Designing a minibinder against carbon monoxide dehydrogenase

The target is carbon monoxide dehydrogenase from Myxococcia, possibly a single domain of it.

Target sequence: MPKFRHEYTHDVDAVFQLLTSPDALRKRCEALGERDVKVEVSEEGETTKTRVAREVEQELPGFAKKLFKPTNVLVEKEEWQTRGDRKTAKGQLKIVGTGATIDSTITLSPRGTGSVYEIDFHVTAKAPLIRKKLEAFIGETALESLRKQHEHFARVLAG

Starting binder: MKFIYKLVKKTVILFNDKGLNFKVFVNIYLVVENGGLSLYQFIIDVEFKGEVYPFIASAIAKDLEEAKEKAKEAIDKAVDIVKKYDKANQ

Computed backbone of the complex, before any changes:
């Protein structure tokens, strides 16, 4: 369903190092104004797992203002593996207290001398009366956040 | 009894506690297997205020999942010790 794509001038390994760096993940969150950041990165066998928990303030549309707080805790988990010349991950973002989740499949693959980050994701919300509108809002917000995150990492790589 | 000495999990945790930043490095080694139980060693480094505080702990566990739970307890204790040490030296 929703898709996001970002091209990097740096190769797969350089980008992957940032995506799985505890310090870089914390700085990503800080650059986006996210608060109370907790980062965990672990390696178990051939798998790298990341967990990023943070507090986010969000401007809510009118249909959601009476039902939801503007401040939410987001818990992002990713499980990365190497597959040939590329990195792949399964991801989940939970918006705590809302019953909303985003499930994703991620690929970081070579492109010339650089790389390409691609993510397909699906938003699920448990609010039947406003579900379609809430899922659309969450999806649009996720796309904007992904753009800001990857522009930040592009600036970090550029020096 | 089978002696192994294998790194089975490596973790870095970053968090803020009351405005103070902590960075914790944890390595879990499987040291020896004996029947249905194994000995695990936890190498824990707590980085706080530019200093590194080393800790070593161990536990008997049936598998890595149980060892990971016992490692959480060891990490919490290590962080608490560093907090107490910091308070005593203010």
């Amino acid at each position: 369903m929703p898709k996001f794509r970002h091209e990097y001038t740096h190769d797969v390994d350089a980008v992957f190092q940032l995506l799985t760096s505890p310090d870089a993940l914390r700085k990503r969150c800080e650059a986006l104004g996210e608060r109370d950041v907790k980062v965990e990165v672990s390696e178990e066998g051939e798998t790298t797992k990341t967990r990023v928990a943070r507090e986010v303030e969000q401007e809510l549309p009118g249909f959601a203002k009476k039902l939801f707080k503007p401040t939410n805790v987001l818990v992002e988990k990713e499980e990365w593996q190497t597959r040939g010349d590329r990195k792949t991950a399964k991801g989940q973002l939970k918006i705590v207290g809302t019953g909303a989740t985003i499930d994703s499949t991620i690929t970081l693959s070579p492109r010339g001398t650089g790389s390409v980050y691609e993510i397909d994701f699906h938003v699920t919300a448990k609010a039947p009366l406003i579900r379609k509108k809430l899922e659309a809002f969450i999806g649009e917000t996720a796309l904007e956040s992904l753009r800001k995150q990857h522009e930040h990492f592009a600036r970090v790589l550029a020096g | 009894m089978k002696f192994i000495y294998k790194l089975v999990k490596k973790t870095v945790i970053l968090f803020n506690d009351k405005g103070l930043n902590f960075k914790v490095f944890v390595n879990i080694y499987l040291v020896v297997e004996n029947g249905g139980l194994s000995l695990y060693q936890f190498i824990i480094d707590v980085e706080f205020k530019g200093e590194v505080y080393p800790f070593i702990a161990s536990a008997i566990a049936k598998d890595l999942e149980e060892a990971k739970e016992k490692a959480k307890e060891a990490i919490d204790k290590a962080v608490d010790i560093v907090k107490k040490y910091d308070k005593a030296n203010q």

All structures and binding effects here are computed predictions, not laboratory measurements.

1. What do methionine in place of Lys10 and serine in place of Lys68 do to the starting binder? Result: They greatly impair predicted binding. Originally, Lys10 in the first strand forms a backbone hydrogen bond with target Glu43, and helical Lys68 a salt bridge with target Glu44. The variant cannot be placed reliably, and neither substitution can be blamed alone.

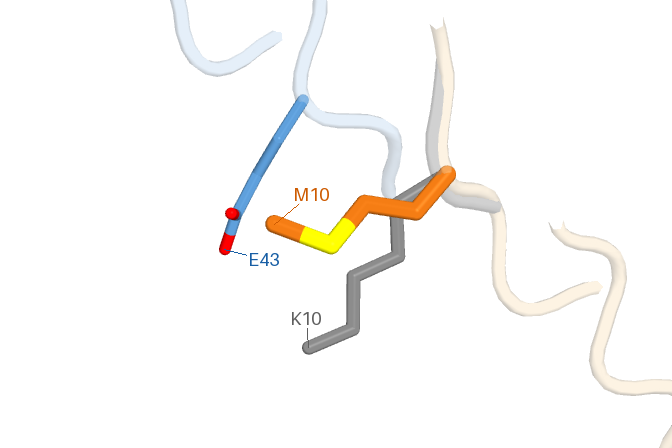
Methionine replacing Lys10, overlaid on the earlier pose near Glu43, with the old side chain gray, the new one orange and target residues blue. Each close-up shows one of several predicted models, with close polar atoms joined by dashes; a bond that most other predictions lack is treated as absent in the text.

2. What happens with leucine in place of Val12 and isoleucine in place of Leu14? Result: Predicted binding gets much weaker. The original residues pair their backbones with target Val41 and Val39, and both touch target Pro22. No dependable pose emerges, suggesting that shape matters here as well as hydrophobicity.

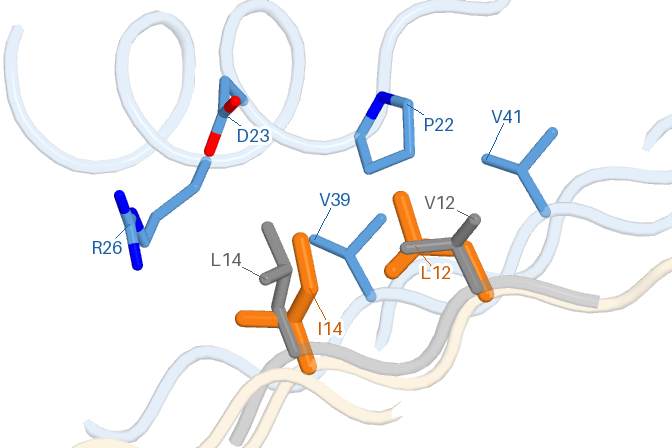
Leu12 and Ile14 overlaid on the earlier pose, with target Pro22, Asp23, Arg26, Val39 and Val41.

3. How does aspartate in place of Asn21 affect binding strength? Result: Predicted strength increases. In the binder's second strand, Asn21 has no lasting target contact, whereas the negative Asp21 forms a salt bridge with target Arg26. This plausibly outweighs Leu14's lost packing against target Val39. The variant becomes the current lead.

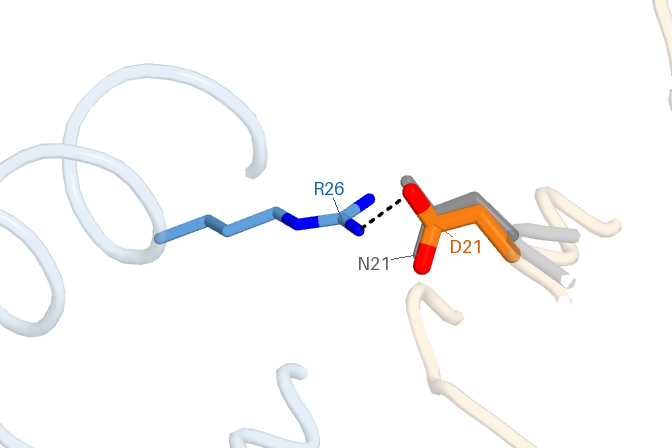
Aspartate replacing Asn21, with target Arg26.

4. Could valine in place of Ile13 and tyrosine in place of Leu14 weaken the interaction? Result: Yes, it is predicted to weaken greatly. In the current lead, Ile13 rests against target Glu40, and Leu14 against target Pro22, Asp23 and Arg26. The variant's placement is too uncertain to show which contact suffers.

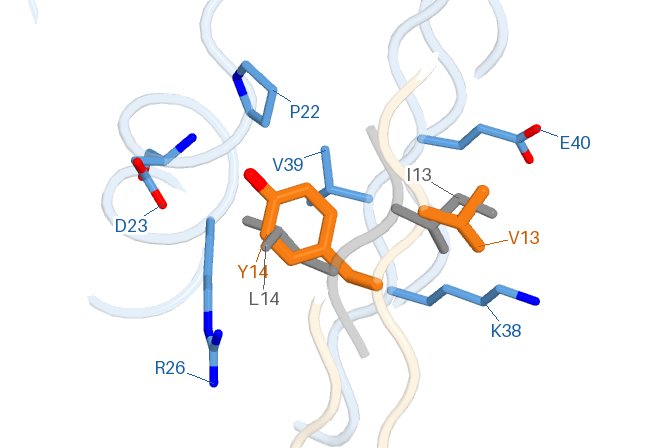
Val13 and Tyr14 overlaid on the earlier pose, with target Pro22, Asp23, Arg26 and Lys38 to Glu40.

5. With arginine in place of Lys23 and threonine in place of Ser58, does the binder attach better? Result: Yes, it is predicted to. Arg23 keeps the second strand's salt bridge to target Asp23, while position 58, in the fourth strand, has no stable target contact either way. These contacts do not explain the gain. Both substitutions join the current lead.

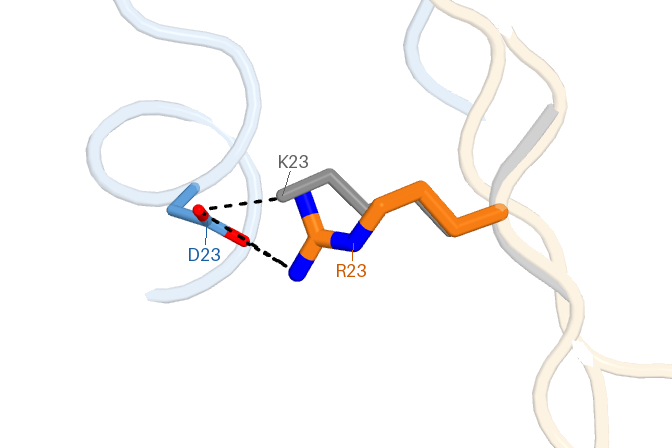
Arginine replacing Lys23, with target Asp23.

6. Would lysine in place of both Leu14 and Asp76 tighten or loosen the grip? Result: The modelled grip loosens greatly, leaving no trustworthy pose. Leu14 lies against target Pro22 and Arg26, where a positive charge may be repelled. Helical Asp76 makes no lasting target contact, but its substitution could also contribute.

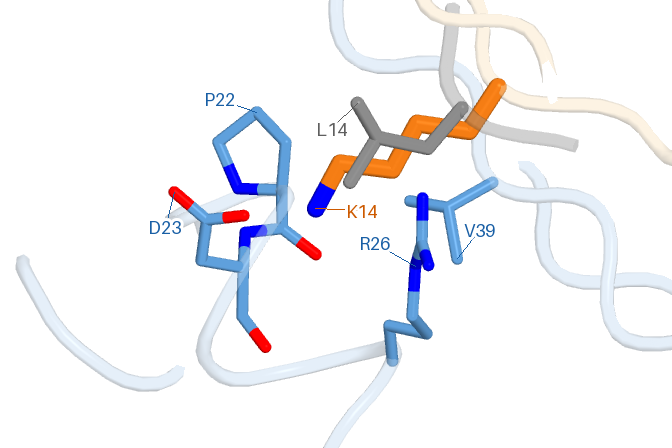
Lys14 overlaid on the earlier pose, with target Pro22, Asp23, Arg26 and Val39.

7. What does serine in place of Lys10 do to binding? Result: It severely impairs predicted binding, and the pose becomes uncertain. Serine could in principle keep the backbone bond to target Glu43, so that contact does not explain the loss. A long, positive side chain may suit this acidic stretch of the target.

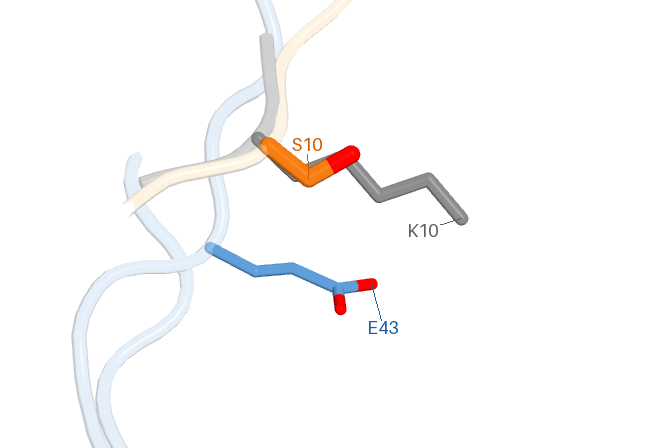
Ser10 overlaid on the earlier pose, with target Glu43.

8. What happens with glutamine in place of Asp21? Result: Predicted binding gets much weaker. The salt bridge to target Arg26 becomes a hydrogen bond from a longer, neutral side chain, and the binder shifts position. Both the lost charge and the added length may matter.

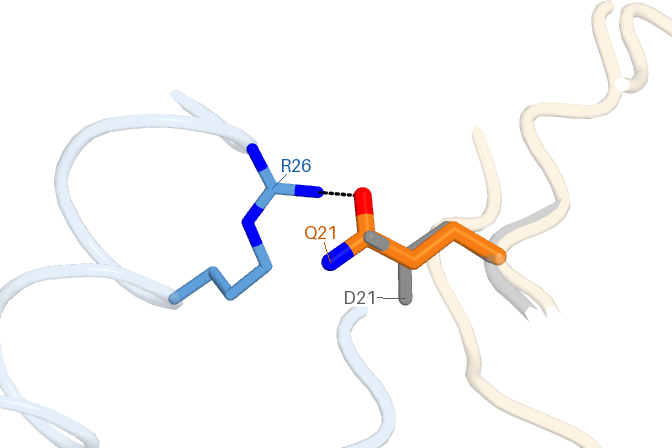
Glutamine replacing Asp21, with target Arg26.

9. How does glutamate in place of Lys9 affect binding strength? Result: Predicted strength falls sharply. Like lysine, Glu9 touches target Ser42, but it brings a negative charge near target Glu44, probably causing repulsion. Binder Asp21 also loses its bridge to target Arg26, which now has binder Arg23's like charge nearby. A new hydrogen bond from binder Thr11 to target Ser42 and relief of the repulsion between binder Glu65 and target Glu44 do not compensate.

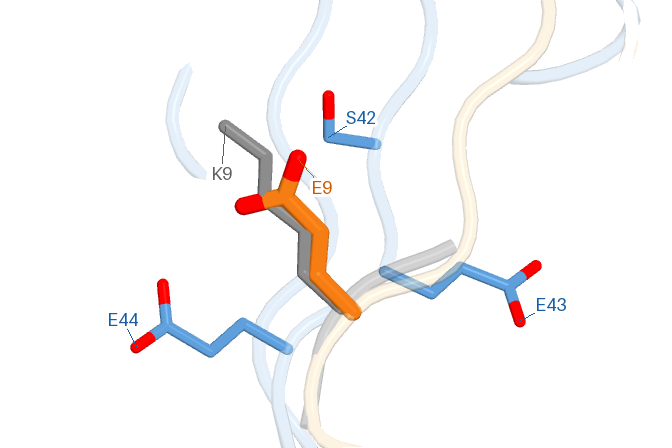
Glutamate replacing Lys9, with target Ser42, Glu43 and Glu44.

10. Could glutamine in place of Lys9 and aspartate in place of Val12 weaken the interaction? Result: Yes, a large weakening is predicted. Gln9 still touches target Ser42 and adds a hydrogen bond to target Glu44, while binder Thr11 gains one to Ser42. Asp12 keeps valine's contacts with target Pro22 and Val41. The contacts alone do not explain the loss, though a charge against nonpolar proline may be costly.

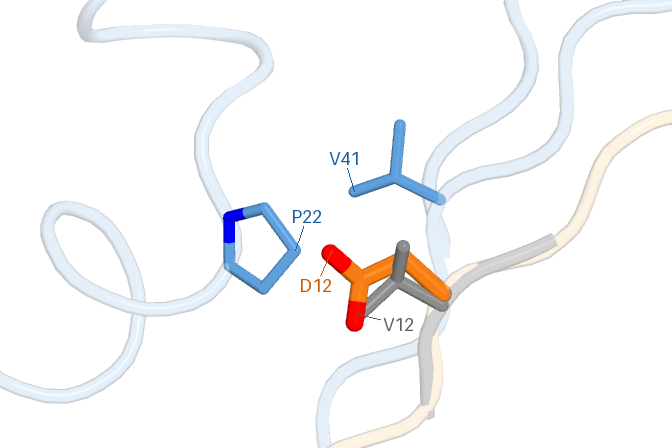
Aspartate replacing Val12, with target Pro22 and Val41.

11. With aspartate in place of Ile13 and valine in place of Leu14, does the binder attach better? Result: No, it is predicted to attach far less well, with no reliable placement. Asp13 would put a negative charge where isoleucine meets target Glu40, and the shorter valine may not reach target Pro22 and Arg26. Either could be responsible.

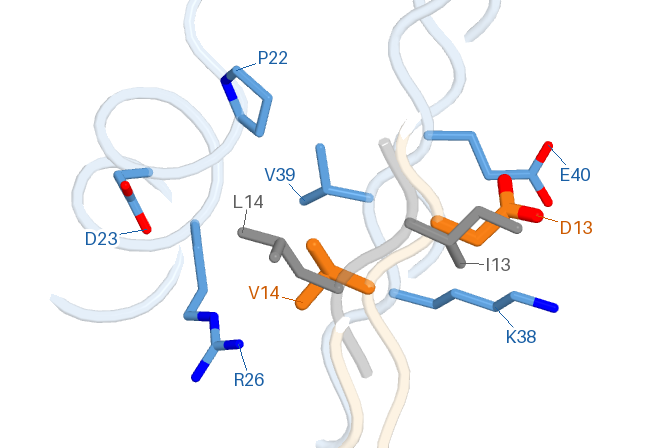
Asp13 and Val14 overlaid on the earlier pose, with target Pro22, Asp23, Arg26 and Lys38 to Glu40.

12. Would serine in place of Asp21 and asparagine in place of Glu65 tighten or loosen the grip? Result: The modelled grip loosens greatly, and the pose is unresolved. Serine cannot form a salt bridge with target Arg26. Removing helical Glu65's negative charge near target Glu44 might seem helpful, but any benefit is hidden in this pair.

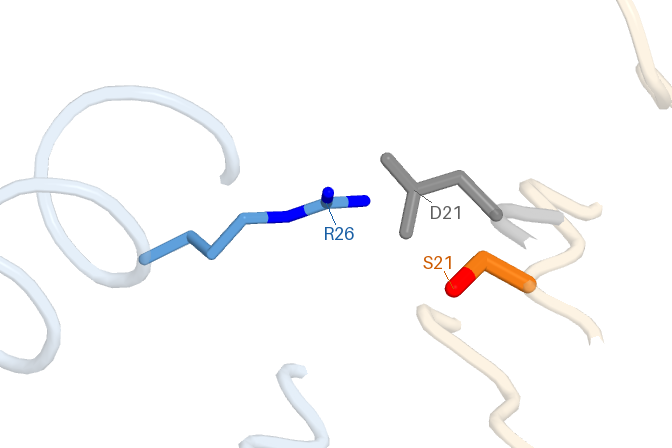
Ser21 overlaid on the earlier pose, with target Arg26.

13. What does arginine in place of both Lys10 and Phe15 do to binding? Result: It greatly impairs predicted binding, leaving the placement in doubt. Arg10 preserves the positive charge near target Glu43, but Arg15 replaces an aromatic ring resting against target Lys38. Repulsion there is plausible, though not tested separately.

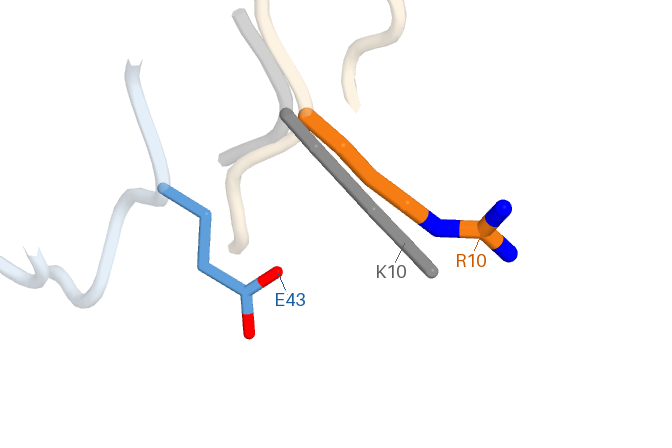
Arg10 overlaid on the earlier pose, with target Glu43.

14. What happens with asparagine in place of Lys10 and glutamate in place of Asp21? Result: Predicted binding gets much weaker, and no credible pose is found. Asparagine removes the positive charge near target Glu43, while glutamate keeps the negative charge that pairs with target Arg26 but lengthens its reach.

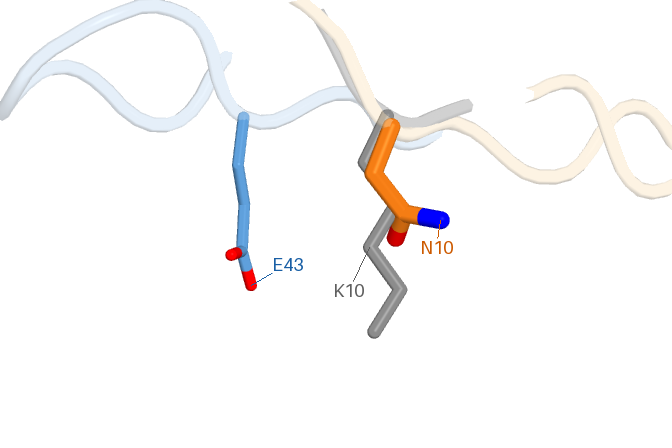
Asn10 overlaid on the earlier pose, with target Glu43.

15. How does asparagine in place of Lys10 alone affect binding strength? Result: Predicted strength falls sharply, again without a dependable pose. As with serine, a short neutral residue seems ill-suited beside target Glu43. This substitution could account for the previous round, so Glu21's effect remains unknown.

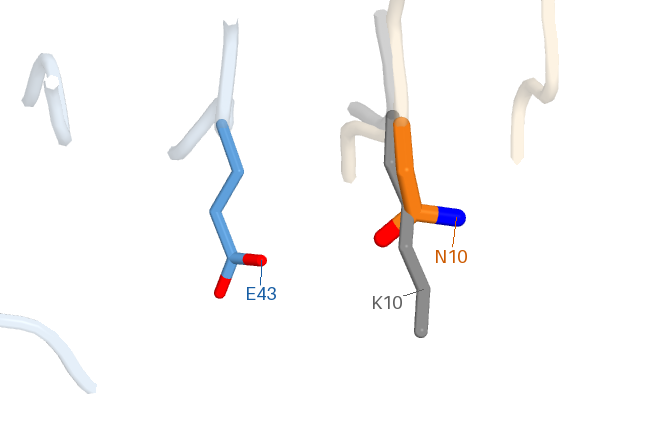
Asparagine replacing Lys10, overlaid on the earlier pose beside target Glu43.

16. Could arginine in place of Lys10 and tyrosine in place of Leu14 weaken the interaction? Result: Yes, it is predicted to weaken, though less severely than in round 15. Both backbone bonds survive, and Arg10 adds a salt bridge to target Glu43. Tyr14 keeps touching target Arg26 but trades Pro22 for Val37 and Val39, and binder Asp21 loses its bridge to Arg26. The bulky ring may fit less well than leucine, though its effect is not isolated.

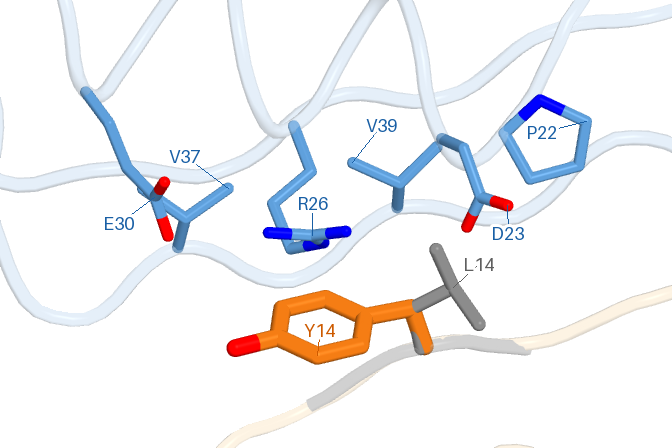
Tyrosine replacing Leu14, with target Pro22, Asp23, Arg26, Glu30, Val37 and Val39.

17. With alanine in place of Lys9 and phenylalanine in place of Tyr53, does the binder attach better? Result: Yes, it is predicted to. Where lysine rests on target Ser42, Ala9 only grazes Ser42, Glu43 and Glu44. Position 53, in the fourth strand, has no lasting target contact before or after. Binder Lys68 now nestles against target Glu44 and binder Thr11 hydrogen-bonds to target Ser42, although that bond also appears in the weaker variants of rounds 9 and 10. Binder Asp21 loses its bridge to target Arg26, and binder Arg23 comes near that like charge. Neither substitution can be credited alone, and both are kept.

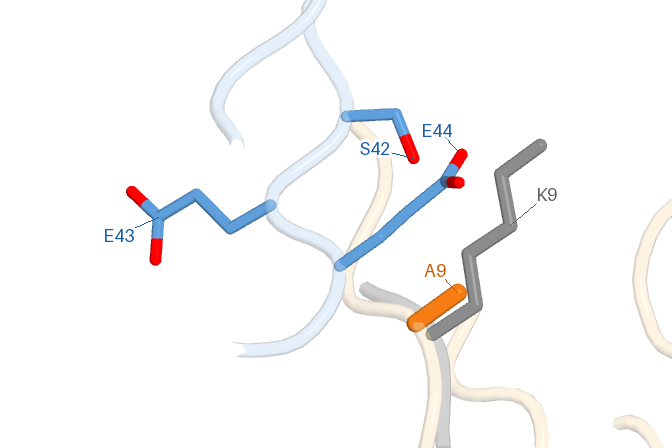
Alanine replacing Lys9, with target Ser42, Glu43 and Glu44.

The best design overall combines Ala9, Asp21, Arg23, Phe53 and Thr58. It is predicted to bind far better than the starting binder, with a confidently modelled interface.

Final binder: MKFIYKLVAKTVILFNDKGLDFRVFVNIYLVVENGGLSLYQFIIDVEFKGEVFPFIATAIAKDLEEAKEKAKEAIDKAVDIVKKYDKANQ

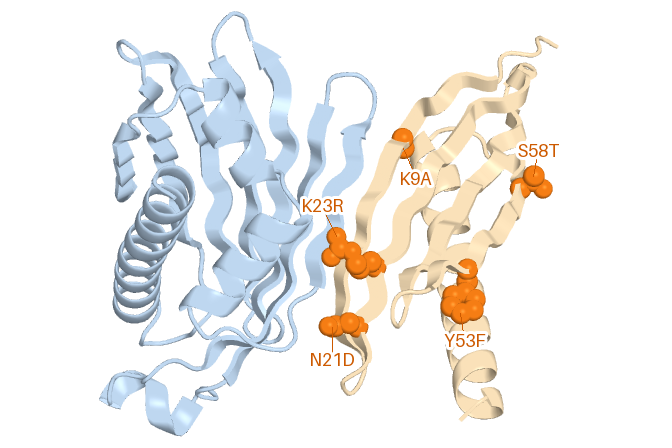
The final complex, with the target pale blue, the binder pale orange and the changed side chains as orange spheres.

The predictions favor a binder strand whose residues 10, 12 and 14 pair through their backbones with target Glu43, Val41 and Val39. Along it they favor lysine at 10, threonine at 11 to bond with target Ser42, and hydrophobic side chains from 12 to 15: valine against target Pro22, isoleucine against Glu40, leucine against Pro22 and Arg26, and phenylalanine against Lys38. Binder Arg23 and Lys68 supply positive partners for target Asp23 and Glu44, with binder Leu64 also resting on Glu44. Aspartate is favored at 21, although its salt bridge is absent from the final model, and alanine is accepted at 9.

The predictions argue against glutamate at 9, short neutral residues at 10 and glutamine at 21. They also discourage adding charge or changing shape at 12 to 15, though those substitutions are only ever tested in pairs.